# A minibinder against a metallo-beta-lactamase domain

The site on this metallo-beta-lactamase domain-containing protein from Pseudomonadota posed a mixed chemical problem. Its helices exposed nonpolar side chains beside charged loops, so a binder had to cover greasy surface without stranding the polar groups nearby. All structures and outcomes here were model predictions, and none was tested experimentally.

Target sequence: MIIDVLGSGSAFATQQNTSSILIQGASTQWLVDCGPTIPRALWQRQTPINAIDAIWFTHVHPDHCAGLAALLNQWKSLGREKPLTLFCQPAQRAVLQQLALLAVWPQTTFCFAIDWQDIAAEMTWRDWRIRSAATQHEIPCRSLRIDTDGMALFYSGDGRPTPESLALMAGATLAFQECASWRALEDDASHGDFPSCQTVCECLQLPALGLYHCWEADIPAIREACARHPALFLTEDGQRHTLARAQASA

Starting binder, 87 residues: GRRDRDDDDDDDDRRRRRRPTNYQKDLPIRIEVILEVAEALRDRDEFDLLSSARLLRRADDKGASRSALRSLRRFFEAFRRSRRRRR

Folding the sequences together gives this model.
């Protein structure tokens, strides 16, 4: 399993794409989030129009979903044939459906099937075990955990960890955590911070934790601190991570 | 007007860096509880109400905030619901 970091930036970053990863499994690929910069990032990689089987939307803030119309318009225009599954929270589906309709306007149909599926706490996708948990964010956001063939990926989405999302992060062989601020934020904050991320990494004994979605002004301090830590790294656009099997699963 | 005071931003910044928030203080306690649940499940196939009460009491004794204790109670409730669906 390879993780291609399409974007590592916060909502208004000028030097990074909006946060997104491409999960490249042995027989299936998932896109996690599709912000405004992500269609172009995929075009620049020459990603085949039938390669992505599903898109997982952590939440519908614009930097995580607003590229959907442009991406689907390209796939429609170039003749995509394979079905696409769109995972989202039920209350957020209507927003994403409007973006999908924009991609084919003034028509109302695609040349390929779209299967809308609700994000649940526990799910399966082929040989992938999928789990999700709420975060502490301004709108409901779901973290993603994937287990397959002894590999374990965690992707936080936006916001601070909850006990449920910490439980999903535990035992991950590769984890990504939103880390907006270098400095500790207030108790009711809807974003992560570096002191908390360092504590999570150390207390869970994570082998690798990528910090992403950082406020641009704070990136230099976060980068320097990650460089001195054995398991923390700054997530950057274009990074590719190959997951290894966990030594002792659970 | 303004008188002979430093910019409040600089003083506020130093105070924040030197004093952890409740969230920061609670975080190791939350993680310890989560890891103990995971360990208990490896040794047993279930996690009962008495064990959750014991862990909550321990977290309180270690100084967990009210917010952390409420969030841990919700976690235990959701966790038990998930275990009842096992196959």
């Amino acid at each position: 399993m390879i993780i291609d970091v399409l974007g590592s930036g916060s909502a208004f970053a000028t030097q990074q794409n909006t946060s997104s990863i491409l999960i490249q499994g042995a027989s299936t690929q998932w896109l996690v989030d599709c912000g405004p910069t992500i269609p172009r990032a995929l075009w620049q990689r020459q990603t085949p129009i039938n390669a992505i089987d599903a898109i997982w939307f952590t939440h519908v803030h614009p930097d995580h979903c607003a590229g959907l119309a442009a991406l689907l318009n390209q796939w429609k225009s170039l003749g995509r044939e394979k079905p696409l599954t769109l995972f989202c929270q039920p209350a957020q589906r209507a927003v994403l459906q409007q973006l999908a309709l924009l991609a084919v306007w003034p028509q109302t149909t695609f040349c390929f099937a779209i299967d809308w599926q609700d994000i649940a706490a526990e799910m399966t996708w082929r040989d992938w075990r999928i789990r999700s948990a709420a975060t502490q964010h301004e709108i409901p956001c779901r973290s993603l955990r994937i287990d397959t063939d002894g590999m374990a990926l965690f992707y936080s989405g936006d916001g601070r960890p909850t006990p449920e999302s910490l439980a999903l992060m535990a035992g991950a062989t590769l984890a990504f955590q939103e880390c907006a601020s270098w400095r500790a934020l207030e108790d009711d904050a809807s974003h992560g911070d570096f002191p908390s991320c360092q504590t999570v990494c150390e207390c869970l004994q994570l082998p690798a934790l990528g910090l992403y979605h950082c406020w641009e002004a704070d990136i230099p301090a976060i980068r320097e601190a990650c460089a001195r830590h054995p398991a923390l790294f700054l997530t950057e656009d274009g990074q590719r991570h190959t997951l290894a099997r966990a030594q002792a699963s659970a | 007007g303004r008188r002979d005071r430093d910019d409040d931003d600089d003083d506020d910044d130093r105070r924040r860096r030197r004093r952890p928030t409740n969230y920061q203080k609670d975080l190791p306690i939350r993680i310890e509880v989560i890891l103990e649940v995971a360990e208990a499940l490896r040794d047993r196939d279930e996690f009962d109400l008495l064990s959750s009460a014991r862990l909550l009491r321990r977290a309180d004794d270690k100084g967990a905030s009210r917010s952390a204790l409420r969030s841990l109670r919700r976690f235990f409730e959701a966790f038990r619901r998930s275990r009842r669906r096992r196959r």

Each mutant was made from the baseline, the best design so far, and compared with it. Substitutions always refer to the binder.

## The second helix and the periphery

Computationally, the binder carrying arginine 30 to proline bound far less favorably than the baseline. Arg30, in the binder's second helix, had only grazed target Pro163, and the mutant had no reliable docking position. Proline lacks the backbone NH that a helix needs, so it probably distorted the segment carrying most of the contacts.

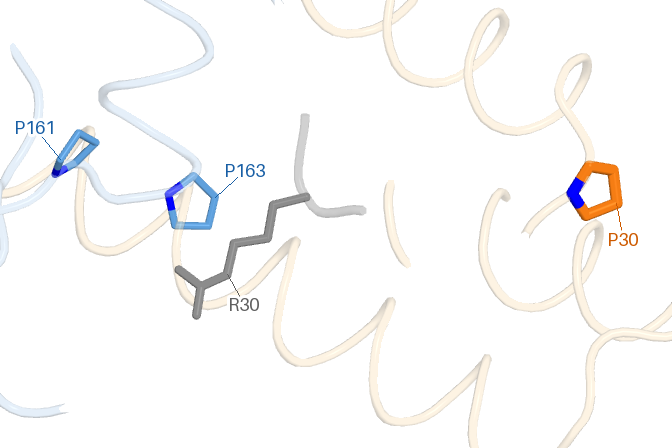
Arginine 30 to proline, overlaid on the earlier pose near target Pro161 and Pro163, with the old side chain gray, the new one orange and target residues blue. Each close-up shows one of several predicted models, with close polar atoms joined by dashes; the text goes by what most predictions agree on, which may be fewer bonds.

With serine 82 changed to threonine, the complex was predicted to be about as tight as the baseline. Ser82, in the fourth helix, had brushed target Glu122, whereas threonine made no lasting contact and the pose shifted. That glancing touch was apparently worth little.

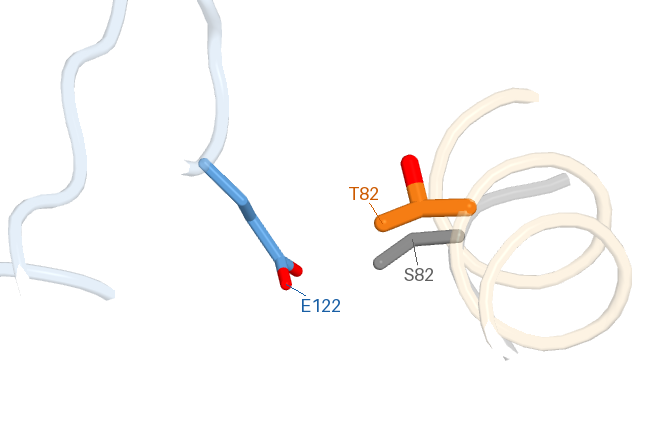
Serine 82 to threonine, with target Glu122.

When introduced into the binder, arginine 16 to tyrosine had little effect on predicted binding. This loop position lost its salt bridge to target Glu186 and gained nothing steady as the binder moved. Exposed ion pairs compete with water, which may explain the tolerance. The starting design remained the baseline.

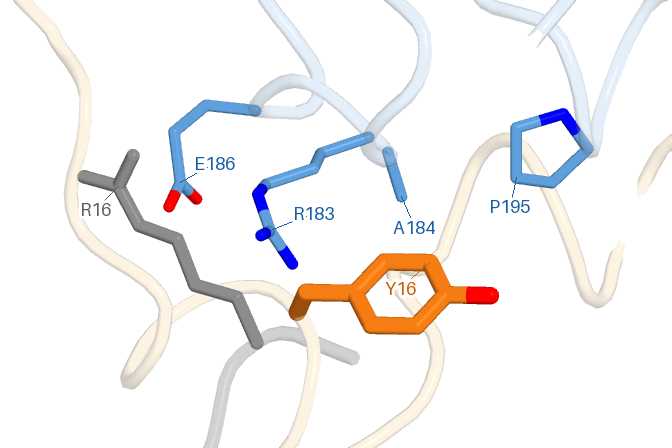
Arginine 16 to tyrosine, with target Arg183, Ala184, Glu186 and Pro195.

## The nonpolar face around target Leu166

The mutant carrying isoleucine 34 to leucine bound less favorably than the baseline in the model. From the second helix, Ile34 had rested against target Pro163, Leu166 and Ala167, but leucine kept only Leu166 in a shifted pose. The two side chains are isomers, which pointed to shape: leucine branches one carbon farther from the backbone.

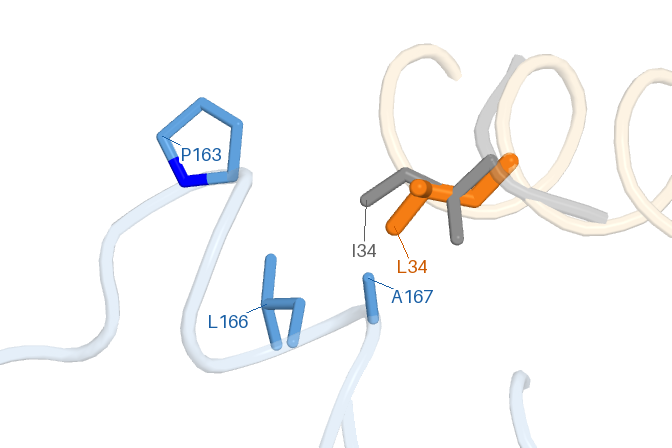
Isoleucine 34 to leucine, with target Pro163, Leu166 and Ala167.

With isoleucine 31 changed to threonine and arginine 42 to lysine, the modelled complex was far weaker than the baseline. No dependable pose emerged. Ile31 had nestled among target Leu166, Val200, Cys203 and Leu204, while Arg42, farther along the same helix, had no steady partner. A smaller, hydroxyl-bearing residue would suit that greasy cluster poorly, although the pairing left the cause unresolved.

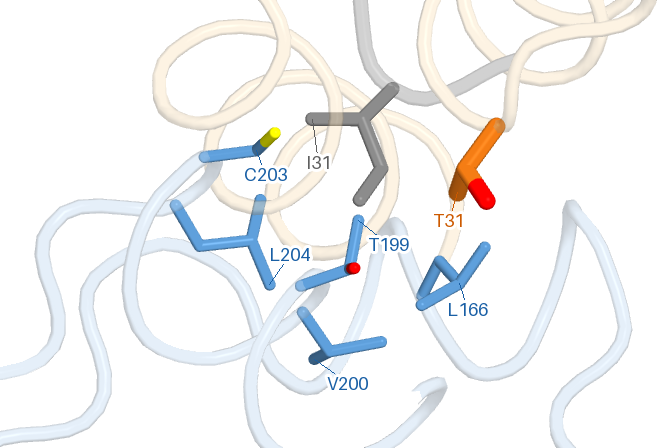
Isoleucine 31 to threonine, overlaid on the earlier pose among target Leu166, Val200, Cys203 and Leu204.

Introduced together, aspartate 13 to glutamate and isoleucine 34 to leucine impaired predicted binding. The pose shifted, and Glu13, in the first helix, lost the packing and salt bridge that aspartate had made with target Arg183. Leu34 touched target Leu166 and Ala167 but again missed Pro163. Since leucine alone had already been unfavorable, glutamate's share was unclear.

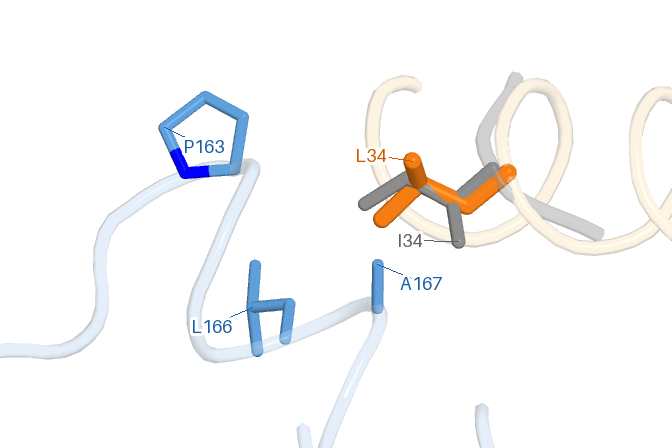
Isoleucine 34 to leucine in the double mutant, with target Pro163, Leu166 and Ala167.

Computationally, the binder carrying proline 28 to histidine and isoleucine 34 to valine bound more favorably, and it became the baseline. His28 lay against target Thr199 as proline had, and Val34 kept all three of isoleucine's partners. Binder Arg30 and Leu72 now packed against target Pro163, and binder Tyr23 against target Asp187, although binder Thr21 and Asn22 lost hydrogen bonds to that aspartate.

Removing proline may have relaxed the second helix, while valine preserved isoleucine's branching next to the backbone. Neither substitution was tried alone, so the credit belonged to the pair.

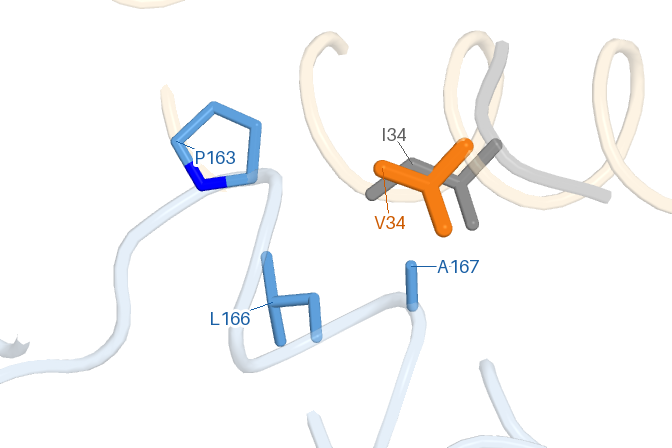
Isoleucine 34 to valine, with target Pro163, Leu166 and Ala167.

With leucine 27 changed to phenylalanine, the complex was predicted to be much less tight than the baseline. Leu27, also in the second helix, had fitted against target Ser196, Thr199 and Val200, and the mutant could not be placed with confidence. The larger, rigid ring probably lacked room there.

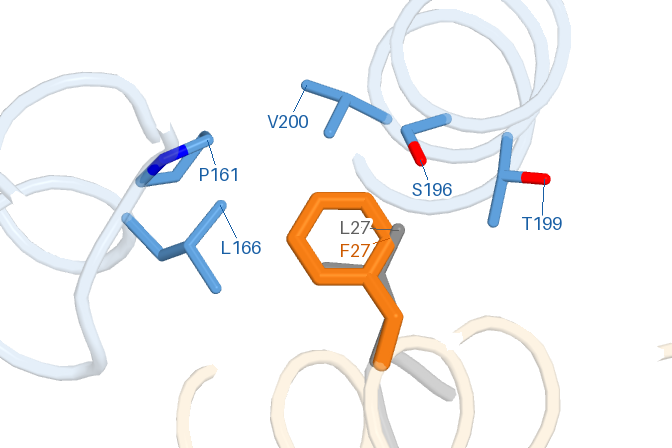
Leucine 27 to phenylalanine, with target Pro161, Leu166, Ser196, Thr199 and Val200.

## The polar rim and outlying positions

When introduced into the fourth helix, alanine 78 to glutamine improved predicted binding, and it was carried into the baseline. Alanine had made no steady contact, whereas glutamine just reached target Glu164. A longer polar side chain plausibly suited this acidic edge, but so light a touch did not fully explain the gain.

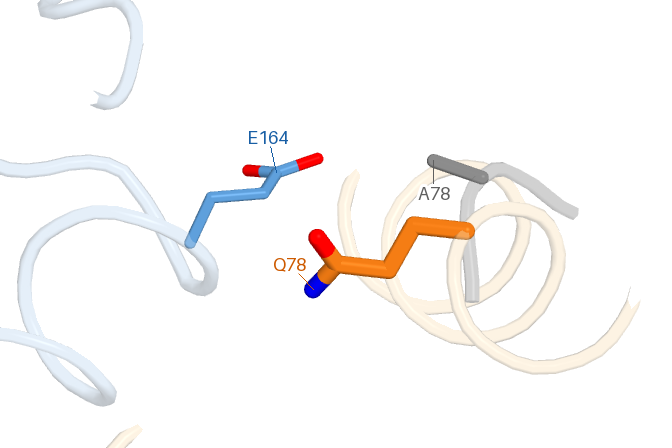
Alanine 78 to glutamine, with target Glu164.

The binder carrying arginine 2 to proline and arginine 42 to alanine bound comparably to the baseline in the model, and neither substitution was kept. Arg2, in the N-terminal loop, had skimmed target His191 and Trp215, and proline lost both. Position 42 stayed out of steady contact. Neither arginine appeared essential.

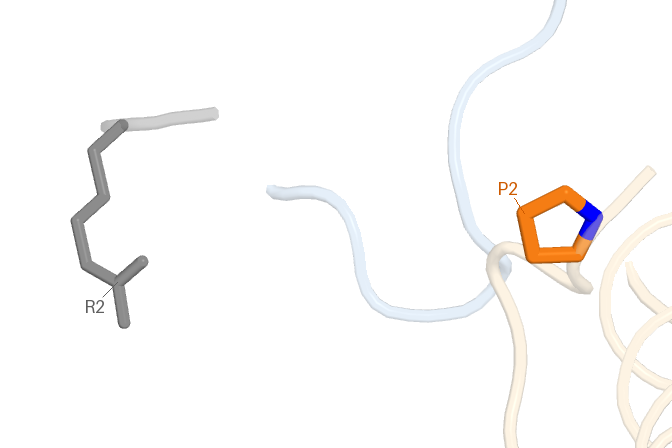
Arginine 2 to proline, with the old binder overlaid on the new pose and no target residue near enough to draw.

With tyrosine 23 changed to lysine and serine 67 to arginine, the computed complex was far weaker than the baseline. Tyr23, early in the second helix, had packed against target Arg160 and Asp187 and hydrogen-bonded to Asp187 through its backbone. Lysine held none of these contacts. The binder docked differently, with the previously unengaged position 67 in the fourth helix forming a salt bridge to target Glu186, which evidently did not compensate.

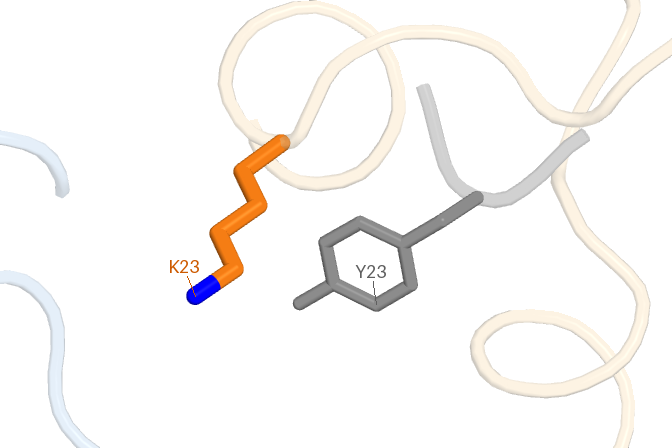
Tyrosine 23 to lysine, with the old binder overlaid on the new pose and no target residue near enough to draw.

Introducing glutamine 24 to methionine left predicted binding about unchanged, and the baseline stood. In the second helix, hydrogen bonds to target Ser196 and Thr199 gave way to packing against both and against Pro195. Binder Thr21 and Tyr23 also gained packing on target Asp187 and Ser196, respectively. Nonpolar contact seemed to replace the hydrogen bonds at roughly equal value.

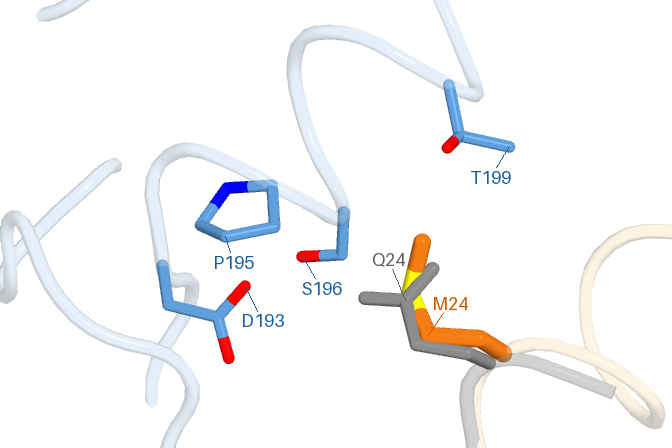
Glutamine 24 to methionine, with target Asp193, Pro195, Ser196 and Thr199.

Computationally, the binder carrying tyrosine 23 to lysine alone bound far less favorably than the baseline. The contacts with target Arg160 and Asp187 gave way to no credible pose, so this substitution was damaging even without Arg67. Lysine lacks the flat ring that had lain against those residues, and its charge may also have been repelled by Arg160.

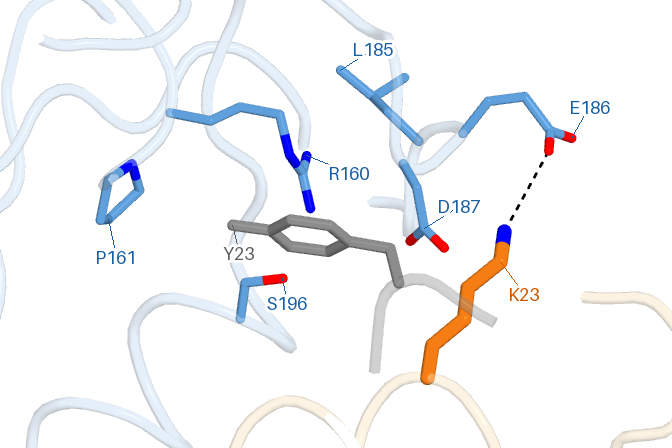
Tyrosine 23 to lysine, with target Arg160, Pro161, Leu185, Glu186, Asp187 and Ser196.

With arginine 3 changed to tyrosine, the complex was expected to be about as tight as the baseline, which was retained. Arg3 had packed against target Trp215 and formed a salt bridge with Asp218, while tyrosine found no lasting partner. Contacts from this probably flexible terminal loop seemed to contribute little.

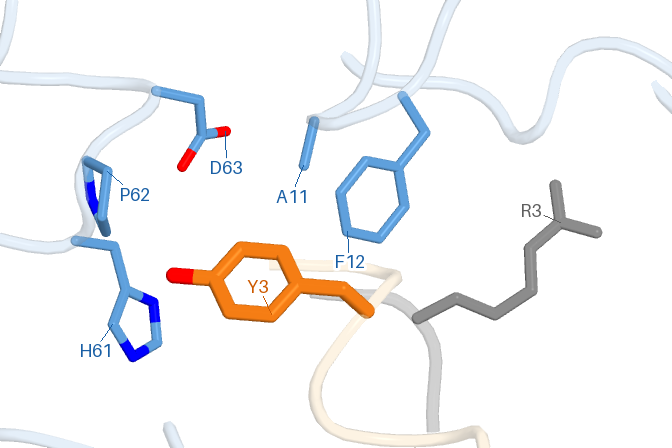
Arginine 3 to tyrosine, with the old binder overlaid on the new pose and target Ala11, Phe12, His61, Pro62 and Asp63 drawn.

Introduced together, tyrosine 23 to lysine and alanine 38 to leucine impaired predicted binding. In a shifted pose, Lys23 left target Arg160 and Asp187 to pack against Leu185 and Glu186, forming a salt bridge with the latter. Target Asp187 paired with binder Arg30 but also lay near the like charge of binder Asp26. Leu38, in the second helix, reached target Ala167 where alanine had made no steady contact. That added packing may explain why the loss was milder than with Lys23 alone.

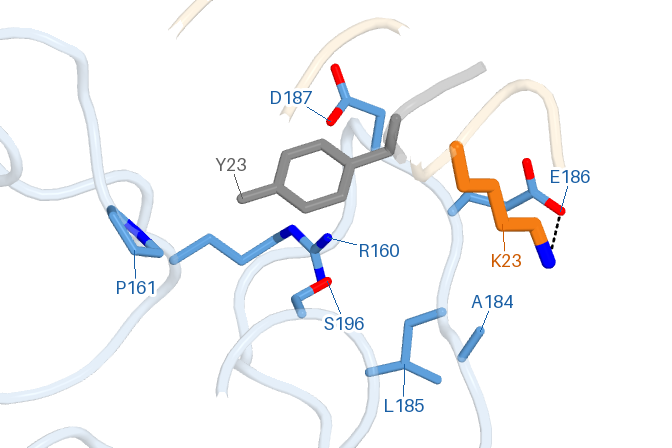
Tyrosine 23 to lysine in the double mutant, with target Arg160, Leu185, Glu186 and Asp187.

The mutant carrying arginine 42 to leucine bound far less favorably than the baseline in the model. The pose shifted, yet neither residue touched the target steadily, and alanine had been tolerated here alongside Pro2. The contacts did not explain this result.

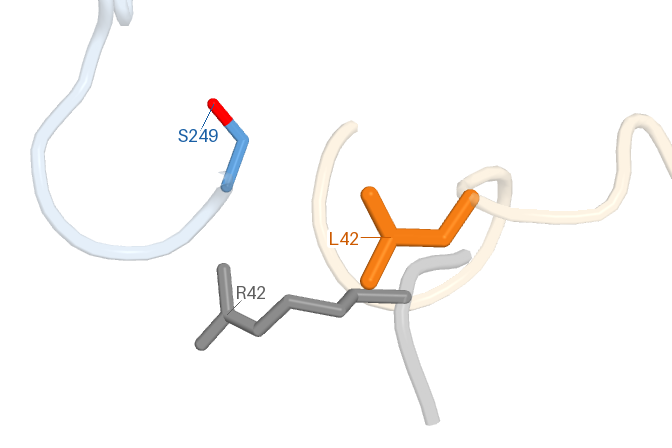
Arginine 42 to leucine, with target Ser249.

## What this target wants from a binder

The best design combined proline 28 to histidine, isoleucine 34 to valine and alanine 78 to glutamine. It was predicted to bind far better than the starting binder, with a confidently modelled interface.

Final binder: GRRDRDDDDDDDDRRRRRRPTNYQKDLHIRIEVVLEVAEALRDRDEFDLLSSARLLRRADDKGASRSALRSLRRFFEQFRRSRRRRR

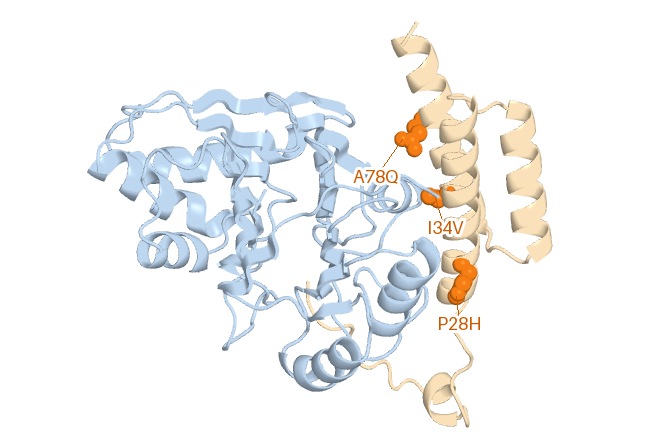
The final complex, with the target pale blue, the binder pale orange and the side chains that differ from the start as orange spheres.

The predictions favored an intact second helix laying aliphatic side chains across the target's Pro163, Leu166, Ala167, Val200, Cys203 and Leu204. Binder Leu27, Ile31, Val34 and Leu35 formed this core, with branching next to the backbone preferred at position 34 and histidine at 28 favored alongside Val34. At one end, the model favored the ring of binder Tyr23 against target Arg160 and Asp187, while position 24 accepted hydrogen bonding or nonpolar packing. The binder's fourth helix covered target Pro163 with Ser71, Leu72 and Phe75, and met target Glu164 with a salt bridge from Arg74 and a light touch from the polar Gln78.

The predictions disfavored proline at binder position 30, phenylalanine at 27, leucine at 34, lysine at 23 and, for unexplained reasons, leucine at 42. Threonine at 31 was suspect, though never isolated. Salt bridges from the binder's loops were dispensable, and new ones did not make up for losing Tyr23.